Sequence variants of a minibinder against an Escherichia coli tail fiber assembly protein

The target is the tail fiber assembly protein from Escherichia coli.

Target sequence: MALSPAQRHSQRIAMEQKLKRSQALETTESMHLLIRALEKDVEHVRSLPTIADRVEYKRDVLLPRWVPTVEGTTTSAPANAWQKWNGKAWVDDAEAMRTALVSEADAEKKSLLKQANDAIATLQDAVDLDMATEEEALLLIAWKKYRVLLNRIQPEDAPEIVWPEVPGNVA

Starting binder, the first template: MKISKEELEYLKDSAKNLIRDVSELFGGDDPEQTEEEKEINAPLRSPVKKELKKLMEALERAALEQ

Computed backbone of the complex, before any changes:
Amino acid sequence: MALSPAQRHSQRIAMEQKLKRSQALETTESMHLLIRALEKDVEHVRSLPTIADRVEYKRDVLLPRWVPTVEGTTTSAPANAWQKWNGKAWVDDAEAMRTALVSEADAEKKSLLKQANDAIATLQDAVDLDMATEEEALLLIAWKKYRVLLNRIQPEDAPEIVWPEVPGNVA
Amino acid sequence: MKISKEELEYLKDSAKNLIRDVSELFGGDDPEQTEEEKEINAPLRSPVKKELKKLMEALERAALEQ
């Protein structure tokens, strides 16, 4: 016997309240329910005879179950930061991906420049005060060279950026 | 939360087995996955592993309360 629209609405509300109460209490009942649901899904996937059958079941049954959506929206996370929701699935957003990579490269360049400036400032003080060791003087030259190369990096070239090697021991 | 040692061990063992099963069936690190398999496994794997991580953390808290 099919449920009426009113009956389906009432059933959904009761289930939502039950889930909300279960999450809030973090009870052993909720833990058993989660485990049982996953065990059943795993067992069913294993019972399917081919990889193609398993893929179809995962796509048609498991994704809707474990990745619920609200009419064209989703509570699931994208696979990476550069995917966008098209109302049905997460798809790649090439423009967002490029923008994120350029931004990431810009932040890295700024961070490395700060590191270089700090290292140079200390070493330069030692040289200026005639207190630098031979090793410190060589390291200052290496850090200055590194900073010059860093300043030539253009973040817009991401992801095809060749970062200069960070000085450590004189190389 | 209060939980018996026996029930705690059962739940921990079940969760560990499920973590292994999810890793195998949803192909997290399997280099031999087809592109179709990778495409379907990735969005399914993340939310399932997140729920299992929450479960493991809850079980660890319960163990400390014993």

All structures and effects on binding described here are computed predictions, not laboratory measurements.

Variant 1. The binder edits are E7->I, Y10->W and E36->Q. E7 touches target T28 and hydrogen-bonds to target H32, Y10 lies against H32, and E36 meets target V55. The predicted effect on binding is negative. The binder shifts: I7 reaches target K18 and L19, W10 adds target Q11, R12 and M15, and binder M1 leaves target E26, T27 and M31. The new contacts apparently do not repay those lost.

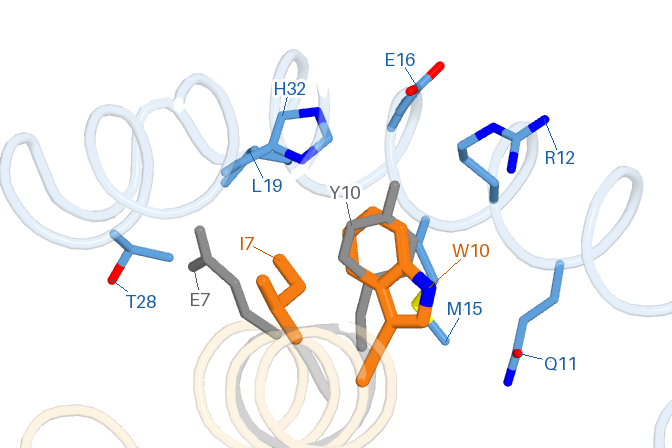
Y10->W and E7->I near target M15, L19 and H32, with the old binder overlaid on the new pose, old side chains gray, new ones orange and target residues blue. Only one of the repeated predictions is pictured each time, with dashes for its possible hydrogen bonds; the discussion ignores those that don't recur across predictions.

Variant 2. This variant combines S14->R, D21->A, E36->F and R61->F. S14 sits against target I35, D21 touches target V42 and forms a salt bridge with target R46, E36 meets target V55, and R61 has no stable partner. In the model, these edits seem highly unfavorable to binding. No reliable complex emerges. Alanine cannot pair with R46, and arginine may be too large and polar beside I35.

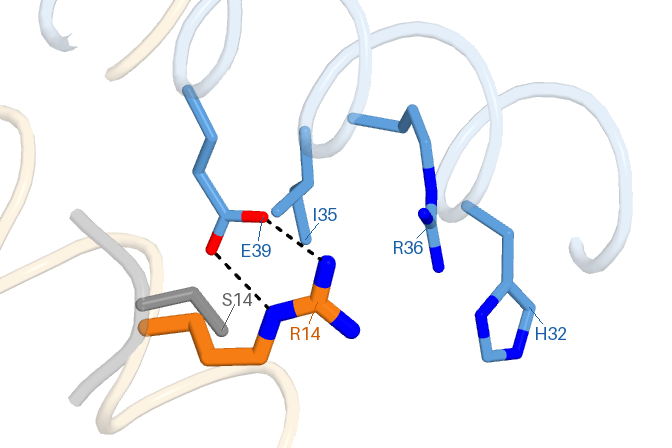
S14->R with target H32, I35, R36 and E39.

Variant 3. The edits E39->M, K53->R and A58->I fall in the binder's second helix. Only A58 reaches the target, grazing M31. For this binder, the set is predicted to help binding, and it becomes the template. I58 lies against target L25 and M31, binder K54 also meets L25, and binder R45 pairs with target E104. R53 only brushes target S103, and M39 stays free. Fuller coverage of the nonpolar L25 and M31 plausibly outweighs losses such as binder E24's salt bridge to target R46.

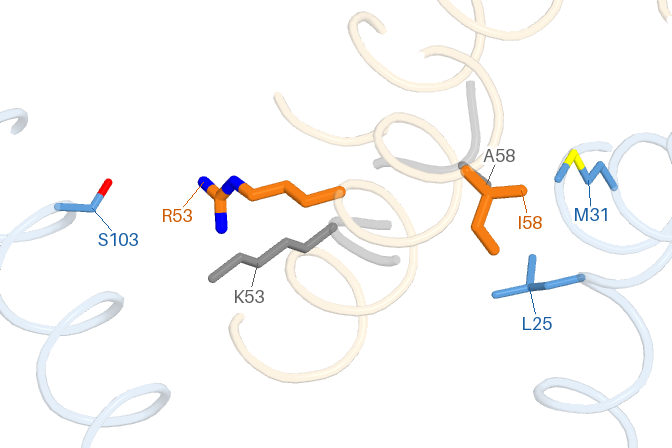
A58->I and K53->R with target L25, M31 and S103, the old binder overlaid on the new pose.

Variant 4. The edits are D21->N, L52->Q, L55->M and I58->V. D21 pairs with target R46, L52 touches target L38, L55 covers target L25, M31 and I35, and I58 shares L25 and M31. There is reason to expect much weaker binding. The model cannot place the binder with confidence. Removing the charge at 21 while making 52 polar probably undermines both ionic and hydrophobic contacts.

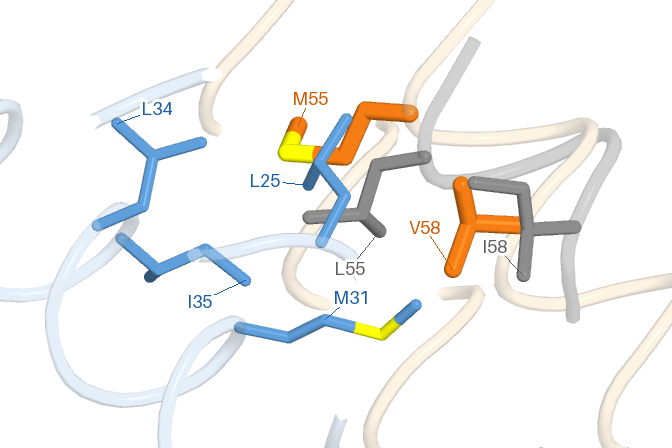
L55->M and I58->V overlaid on the template's pose, with target L25, M31, L34 and I35.

Variant 5. Four leucines change: L11->Q, L18->Q, L25->I and L52->E. L11 touches target M31 and H32, L18 spans target I35, L38 and E39, and L52 shares L38. Binder L25 meets target V42 and R46, and its backbone hydrogen-bonds to target K58. From what the model says, binding likely falls sharply. No dependable pose results, presumably because polar groups now face a largely hydrophobic target helix.

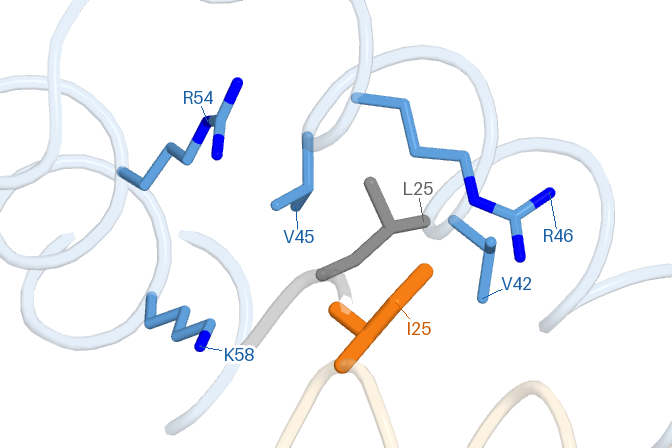
L25->I with target V42, V45, R46 and K58.

Variant 6. The edits are N17->R, L44->I, E51->R and E60->K. N17 and E60 lack stable contacts, L44 lies among target K58, L62, L63 and W66, and E51 touches target L25. This variant is a keeper, predicted to bind better, and becomes the template. R17 forms a salt bridge with target E39, R51 lies against target L34, I44 keeps its partners except W66, and K60 stays free. The new charge pair is a plausible contributor, though it is not tested alone.

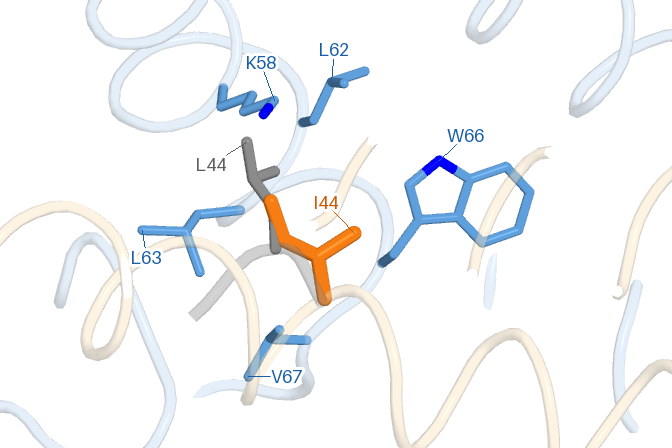
L44->I with target K58, L62, L63 and W66.

Variant 7. This variant carries R17->M, V22->I, N41->Q and I44->L. R17 pairs with target E39, V22 grazes target V42, N41 hydrogen-bonds to target K58, and I44 touches K58, L62 and L63. The computed effect on binding is strongly negative. I22, Q41 and L44 retain those contacts, but M17 has no partner, and binder L11 loses target I35. The missing salt bridge may explain part of the drop.

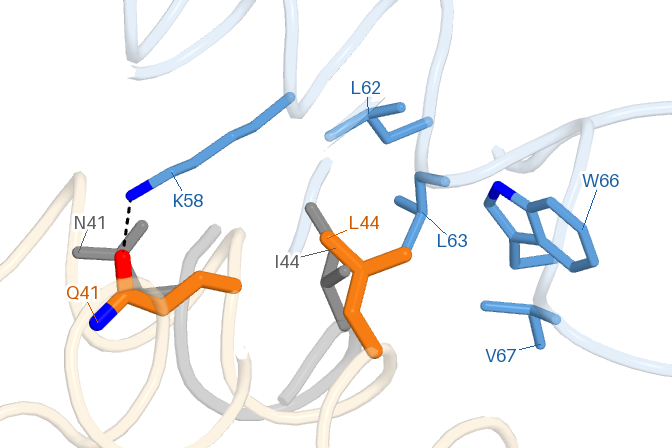
I44->L and N41->Q with target K58, L62 and L63.

Variant 8. The edits are M1->F, L52->E, K54->R and L55->T. The original residues meet target T27 and M31 (M1), L38 (L52), L25 (K54), and M31 and I35 (L55). Placed in the template, they seem very unfavorable to predicted binding. The model finds no settled arrangement. A carboxylate facing L38 and a small polar threonine facing M31 and I35 are likely poor substitutes for leucine.

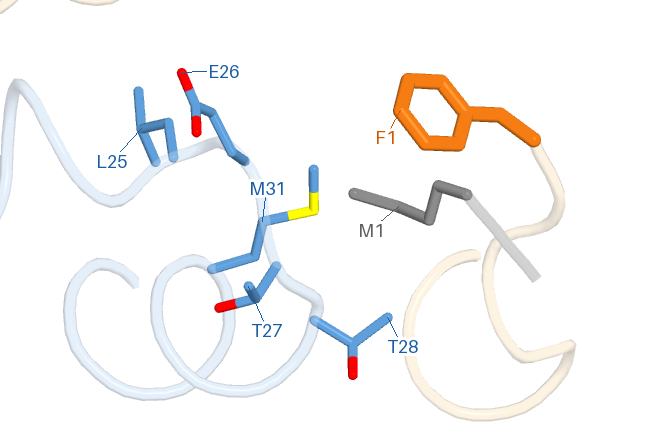
M1->F overlaid on the template's pose, with target E26, T27 and M31.

Variant 9. This variant combines K38->W, V48->F, L52->F and K54->S. K38 brushes target M97, V48 touches target L38 and W66, L52 shares L38, and K54 meets target L25. For this binder, the set is predicted to hinder binding severely. The binder's placement becomes uncertain. Two phenylalanines may overcrowd the space around L38, which would mean that hydrophobicity alone is insufficient there.

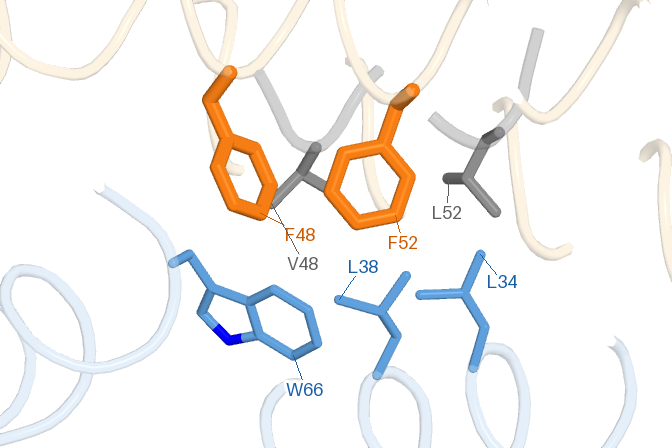
V48->F and L52->F overlaid on the template's pose, with target L34, L38 and W66.

Variant 10. The edits are L11->F, G28->V, P43->R and L64->A. L11 touches target M31, H32 and I35, P43 meets target W82, and G28 and L64 have no stable partners. There is reason to expect stronger binding, and the variant becomes the template. F11 adds target T28, R43 extends across target L63, W82 and Q83, V28 grazes target P159, and A64 stays free. The larger side chains at 11 and 43 plausibly offset the loss of binder E7's hydrogen bond to H32 and of binder I58 and L59 from M31.

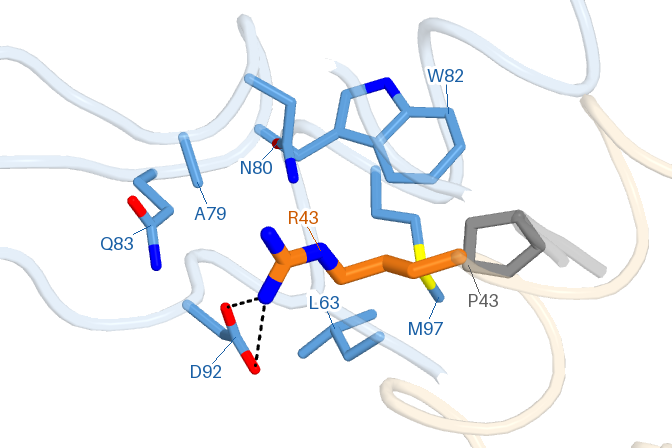
P43->R with target L63, W82 and Q83.

Variant 11. The edits are E32->K, L55->V and E57->A. Only L55 is steadily engaged, against target M31 and I35. From what the model says, they likely diminish binding greatly. V55 keeps M31 but loses I35, the binder moves, and its M1 leaves target E26, T27 and M31. Valine may be too short here, although the two charge changes could also matter.

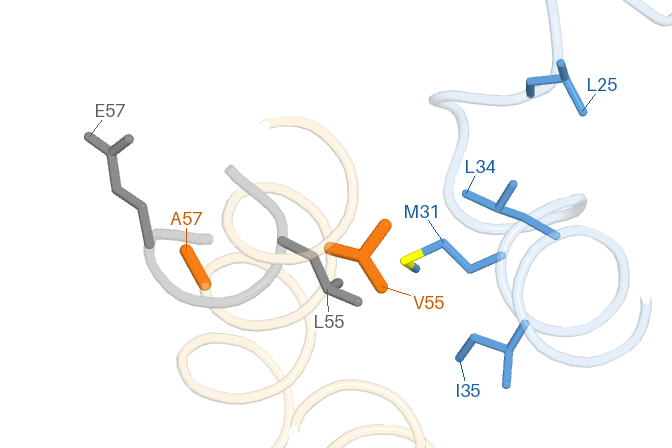
L55->V and E57->A with target L25, M31, L34 and I35.

Variant 12. This variant carries I3->V, V28->T, M39->F and L55->V. I3 touches target M31, V28 grazes target P159, M39 meets target D93, and L55 covers target M31 and I35. It is one to drop, with weaker predicted binding. The pose changes, and F39 reaches target A81, W82 and M97, while binder K49 and R53 pair with target E108. However, V55 again loses I35, and V3 and binder M1 leave M31. The added contacts apparently cannot replace these.

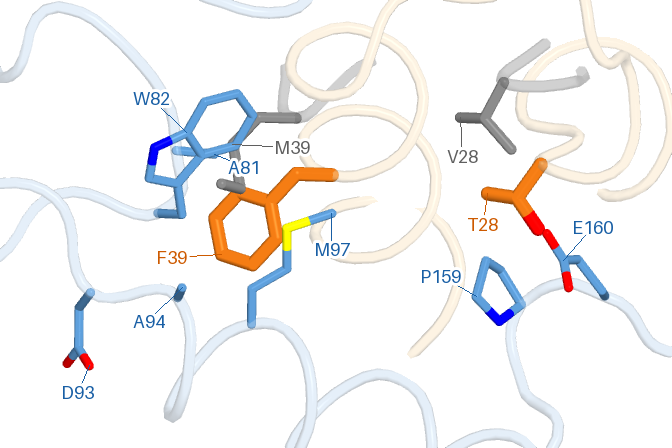
M39->F and V28->T with target A81, W82, M97 and P159.

Variant 13. The edits K16->R, K49->L and A63->L change residues with no stable target contact. Their predicted effect on binding is negative. L49 only brushes target E104, and R16 and L63 remain free. Binder L59 regains target M31, while binder M1 loses its hold on E26, T27 and M31. Contacts at the edited sites do not explain the result.

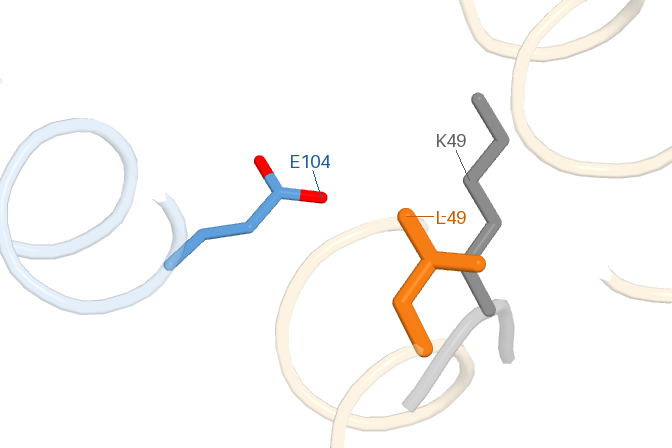
K49->L with target E104.

Variant 14. The edits are L18->S, E36->Q, E37->N and M39->H. L18 spans target I35, L38 and E39, E36 now forms a salt bridge with target R59, E37 touches target V55, and M39 meets target D93. The set seems highly unfavorable to modelled binding. The binder repositions, S18 and Q36 make only glancing contacts, and N37 and H39 make no stable ones. Serine probably leaves a hydrophobic gap, and glutamine lacks the charge to pair with R59.

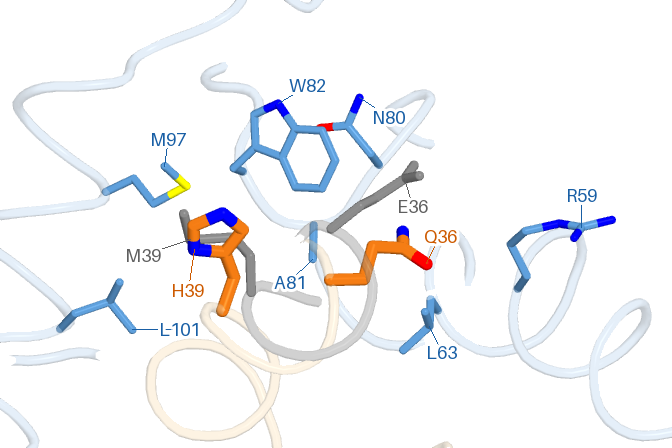
M39->H and E36->Q with target R59, A81, W82 and M97, the old binder overlaid on the new pose.

Variant 15. This variant combines E7->Y, F11->Y, L18->R and R45->H. E7 grazes target T28 and H32, F11 covers both plus M31 and I35, L18 spans target I35, L38 and E39, and R45 is now free. For this binder, the edits are expected to hinder binding greatly. No trustworthy complex is obtained. Burying arginine against I35 and L38 is a likely cost, and tyrosine's hydroxyl at 11 may add to it.

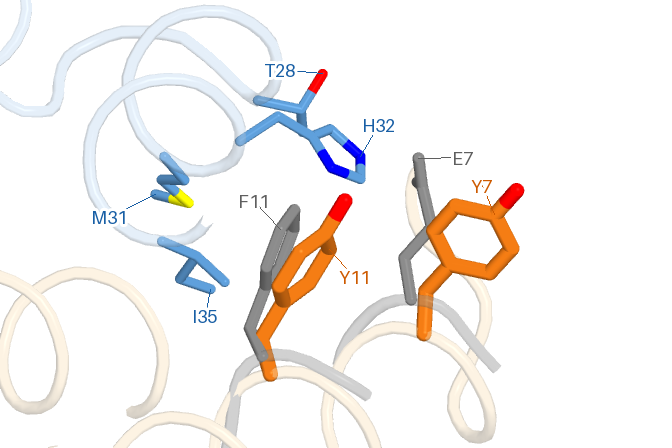
F11->Y and E7->Y overlaid on the template's pose, with target T28, M31, H32 and I35.

Variant 16. The edits are I3->H, E37->K and K54->Q, at residues touching target M31, V55 and L25, respectively. There is reason to expect far weaker binding. The model does not settle on a pose. Histidine may suit M31 poorly, and lysine at 37 may be repelled by nearby target K58 and R59.

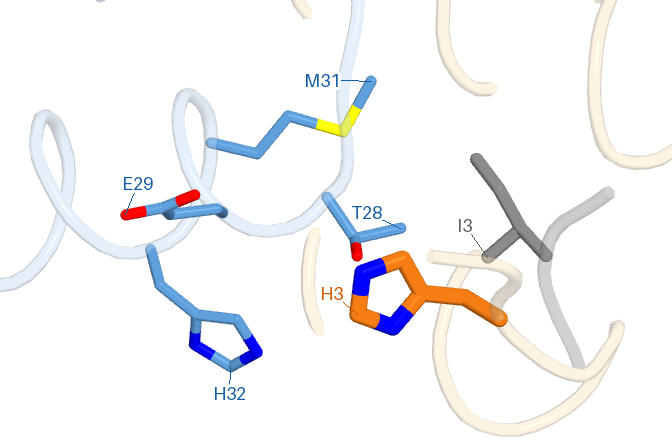
I3->H overlaid on the template's pose, with target T28, M31 and H32.

Variant 17. The edits are F11->L, D21->E, I44->Y and K54->I. F11 covers target T28, M31, H32 and I35, D21 pairs with target R46, I44 touches target K58, L62 and L63, and K54 meets target L25. From what the model says, binding likely declines steeply. In a shifted pose, E21 keeps the salt bridge, but L11 lacks T28 and I35, and I54 disengages. Y44 trades K58 and L63 for target W66 and a hydrogen bond to target D41. Since earlier templates tolerate L11, the bulky tyrosine is a likelier source of the shift.

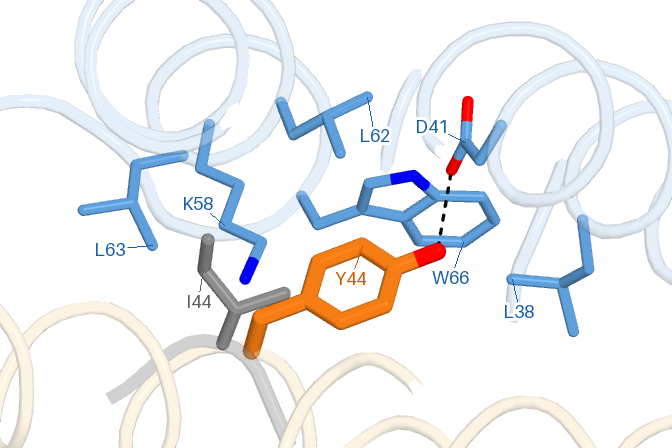
I44->Y with target D41, K58, L62, L63 and W66.

Variant 18. This variant carries S14->M, F26->L, R45->Q and P47->R. S14 sits against target I35, F26 covers target K58 and L62, R45 is free, and P47 grazes target W66. It is one to drop, predicted to bind far worse. The binder moves: M14 meets target H32 instead, L26 holds only a backbone hydrogen bond to K58, and R47 reaches target V67. Binder M1 detaches, while binder E37 gains salt bridges to target R54 and K58. Extra bulk at 14 and the missing ring at 26 may both spoil the fit.

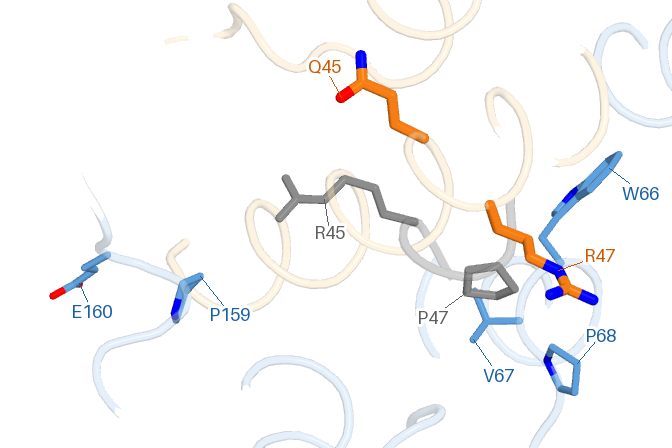
P47->R and R45->Q with target W66, V67 and P159.

Variant 19. The edits are F11->Q, L25->F and E37->M. F11 covers target T28, M31, H32 and I35, and E37 touches target V55. Binder L25 lies against target V42, V45 and R46, with its backbone bonded to K58. The predicted effect on binding is strongly negative. No reliable placement is found. Glutamine probably forfeits hydrophobic contact at 11, and phenylalanine may be too large at 25.

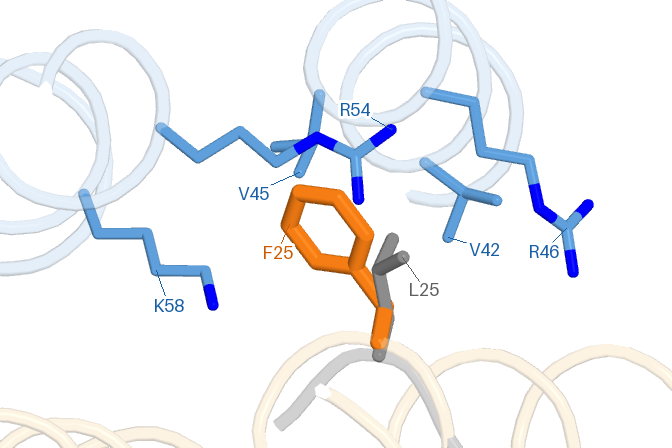
L25->F overlaid on the template's pose, with target V42, V45, R46 and K58.

The best design overall is variant 10, which also carries the edits of variants 3 and 6. It has a confidently modelled interface and is predicted to bind far better than the starting binder.

Final sequence: MKISKEELEYFKDSAKRLIRDVSELFGVDDPEQTEEEKMINARIRSPVKKRLRKLMEILKRAAAEQ

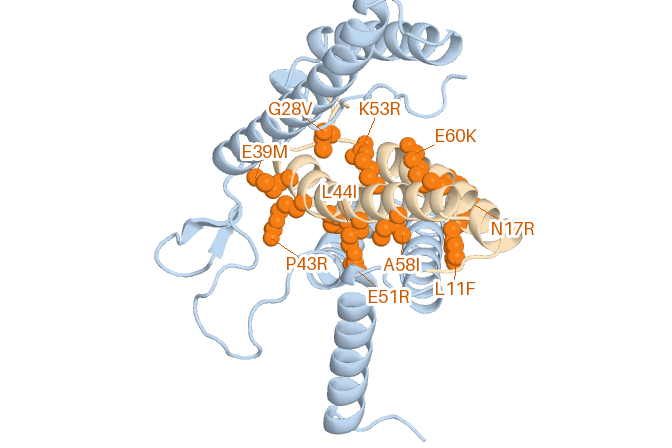
The final complex, with the target pale blue, the binder pale orange and side chains that differ from the start as orange spheres.

Because every variant changes several residues, preferences at single positions are inferences. The predictions favor a close-fitting hydrophobic face along target M31, I35, L38 and V42: phenylalanine at binder position 11, leucine at 18, 25, 52 and 55, valine at 48 and a small serine at 14. Binder M1 and I3 cover the M31 end, with I58 and K54 against target L25. Binder F26, I40 and I44 cover the patch from target K58 to L63, where binder N41 hydrogen-bonds to K58 and R43 extends to W82.

Around this core, the predictions favor complementary charges: binder R17 for target E39, D21 for target R46 and E36 for target R59. They disfavor polar residues at binder positions 11, 18 and 52, shorter side chains at 55, and added bulk at 14, 25, 44, 48 and 52. New peripheral contacts are not expected to help when they come with a shifted pose and release of the binder's N-terminus from target M31.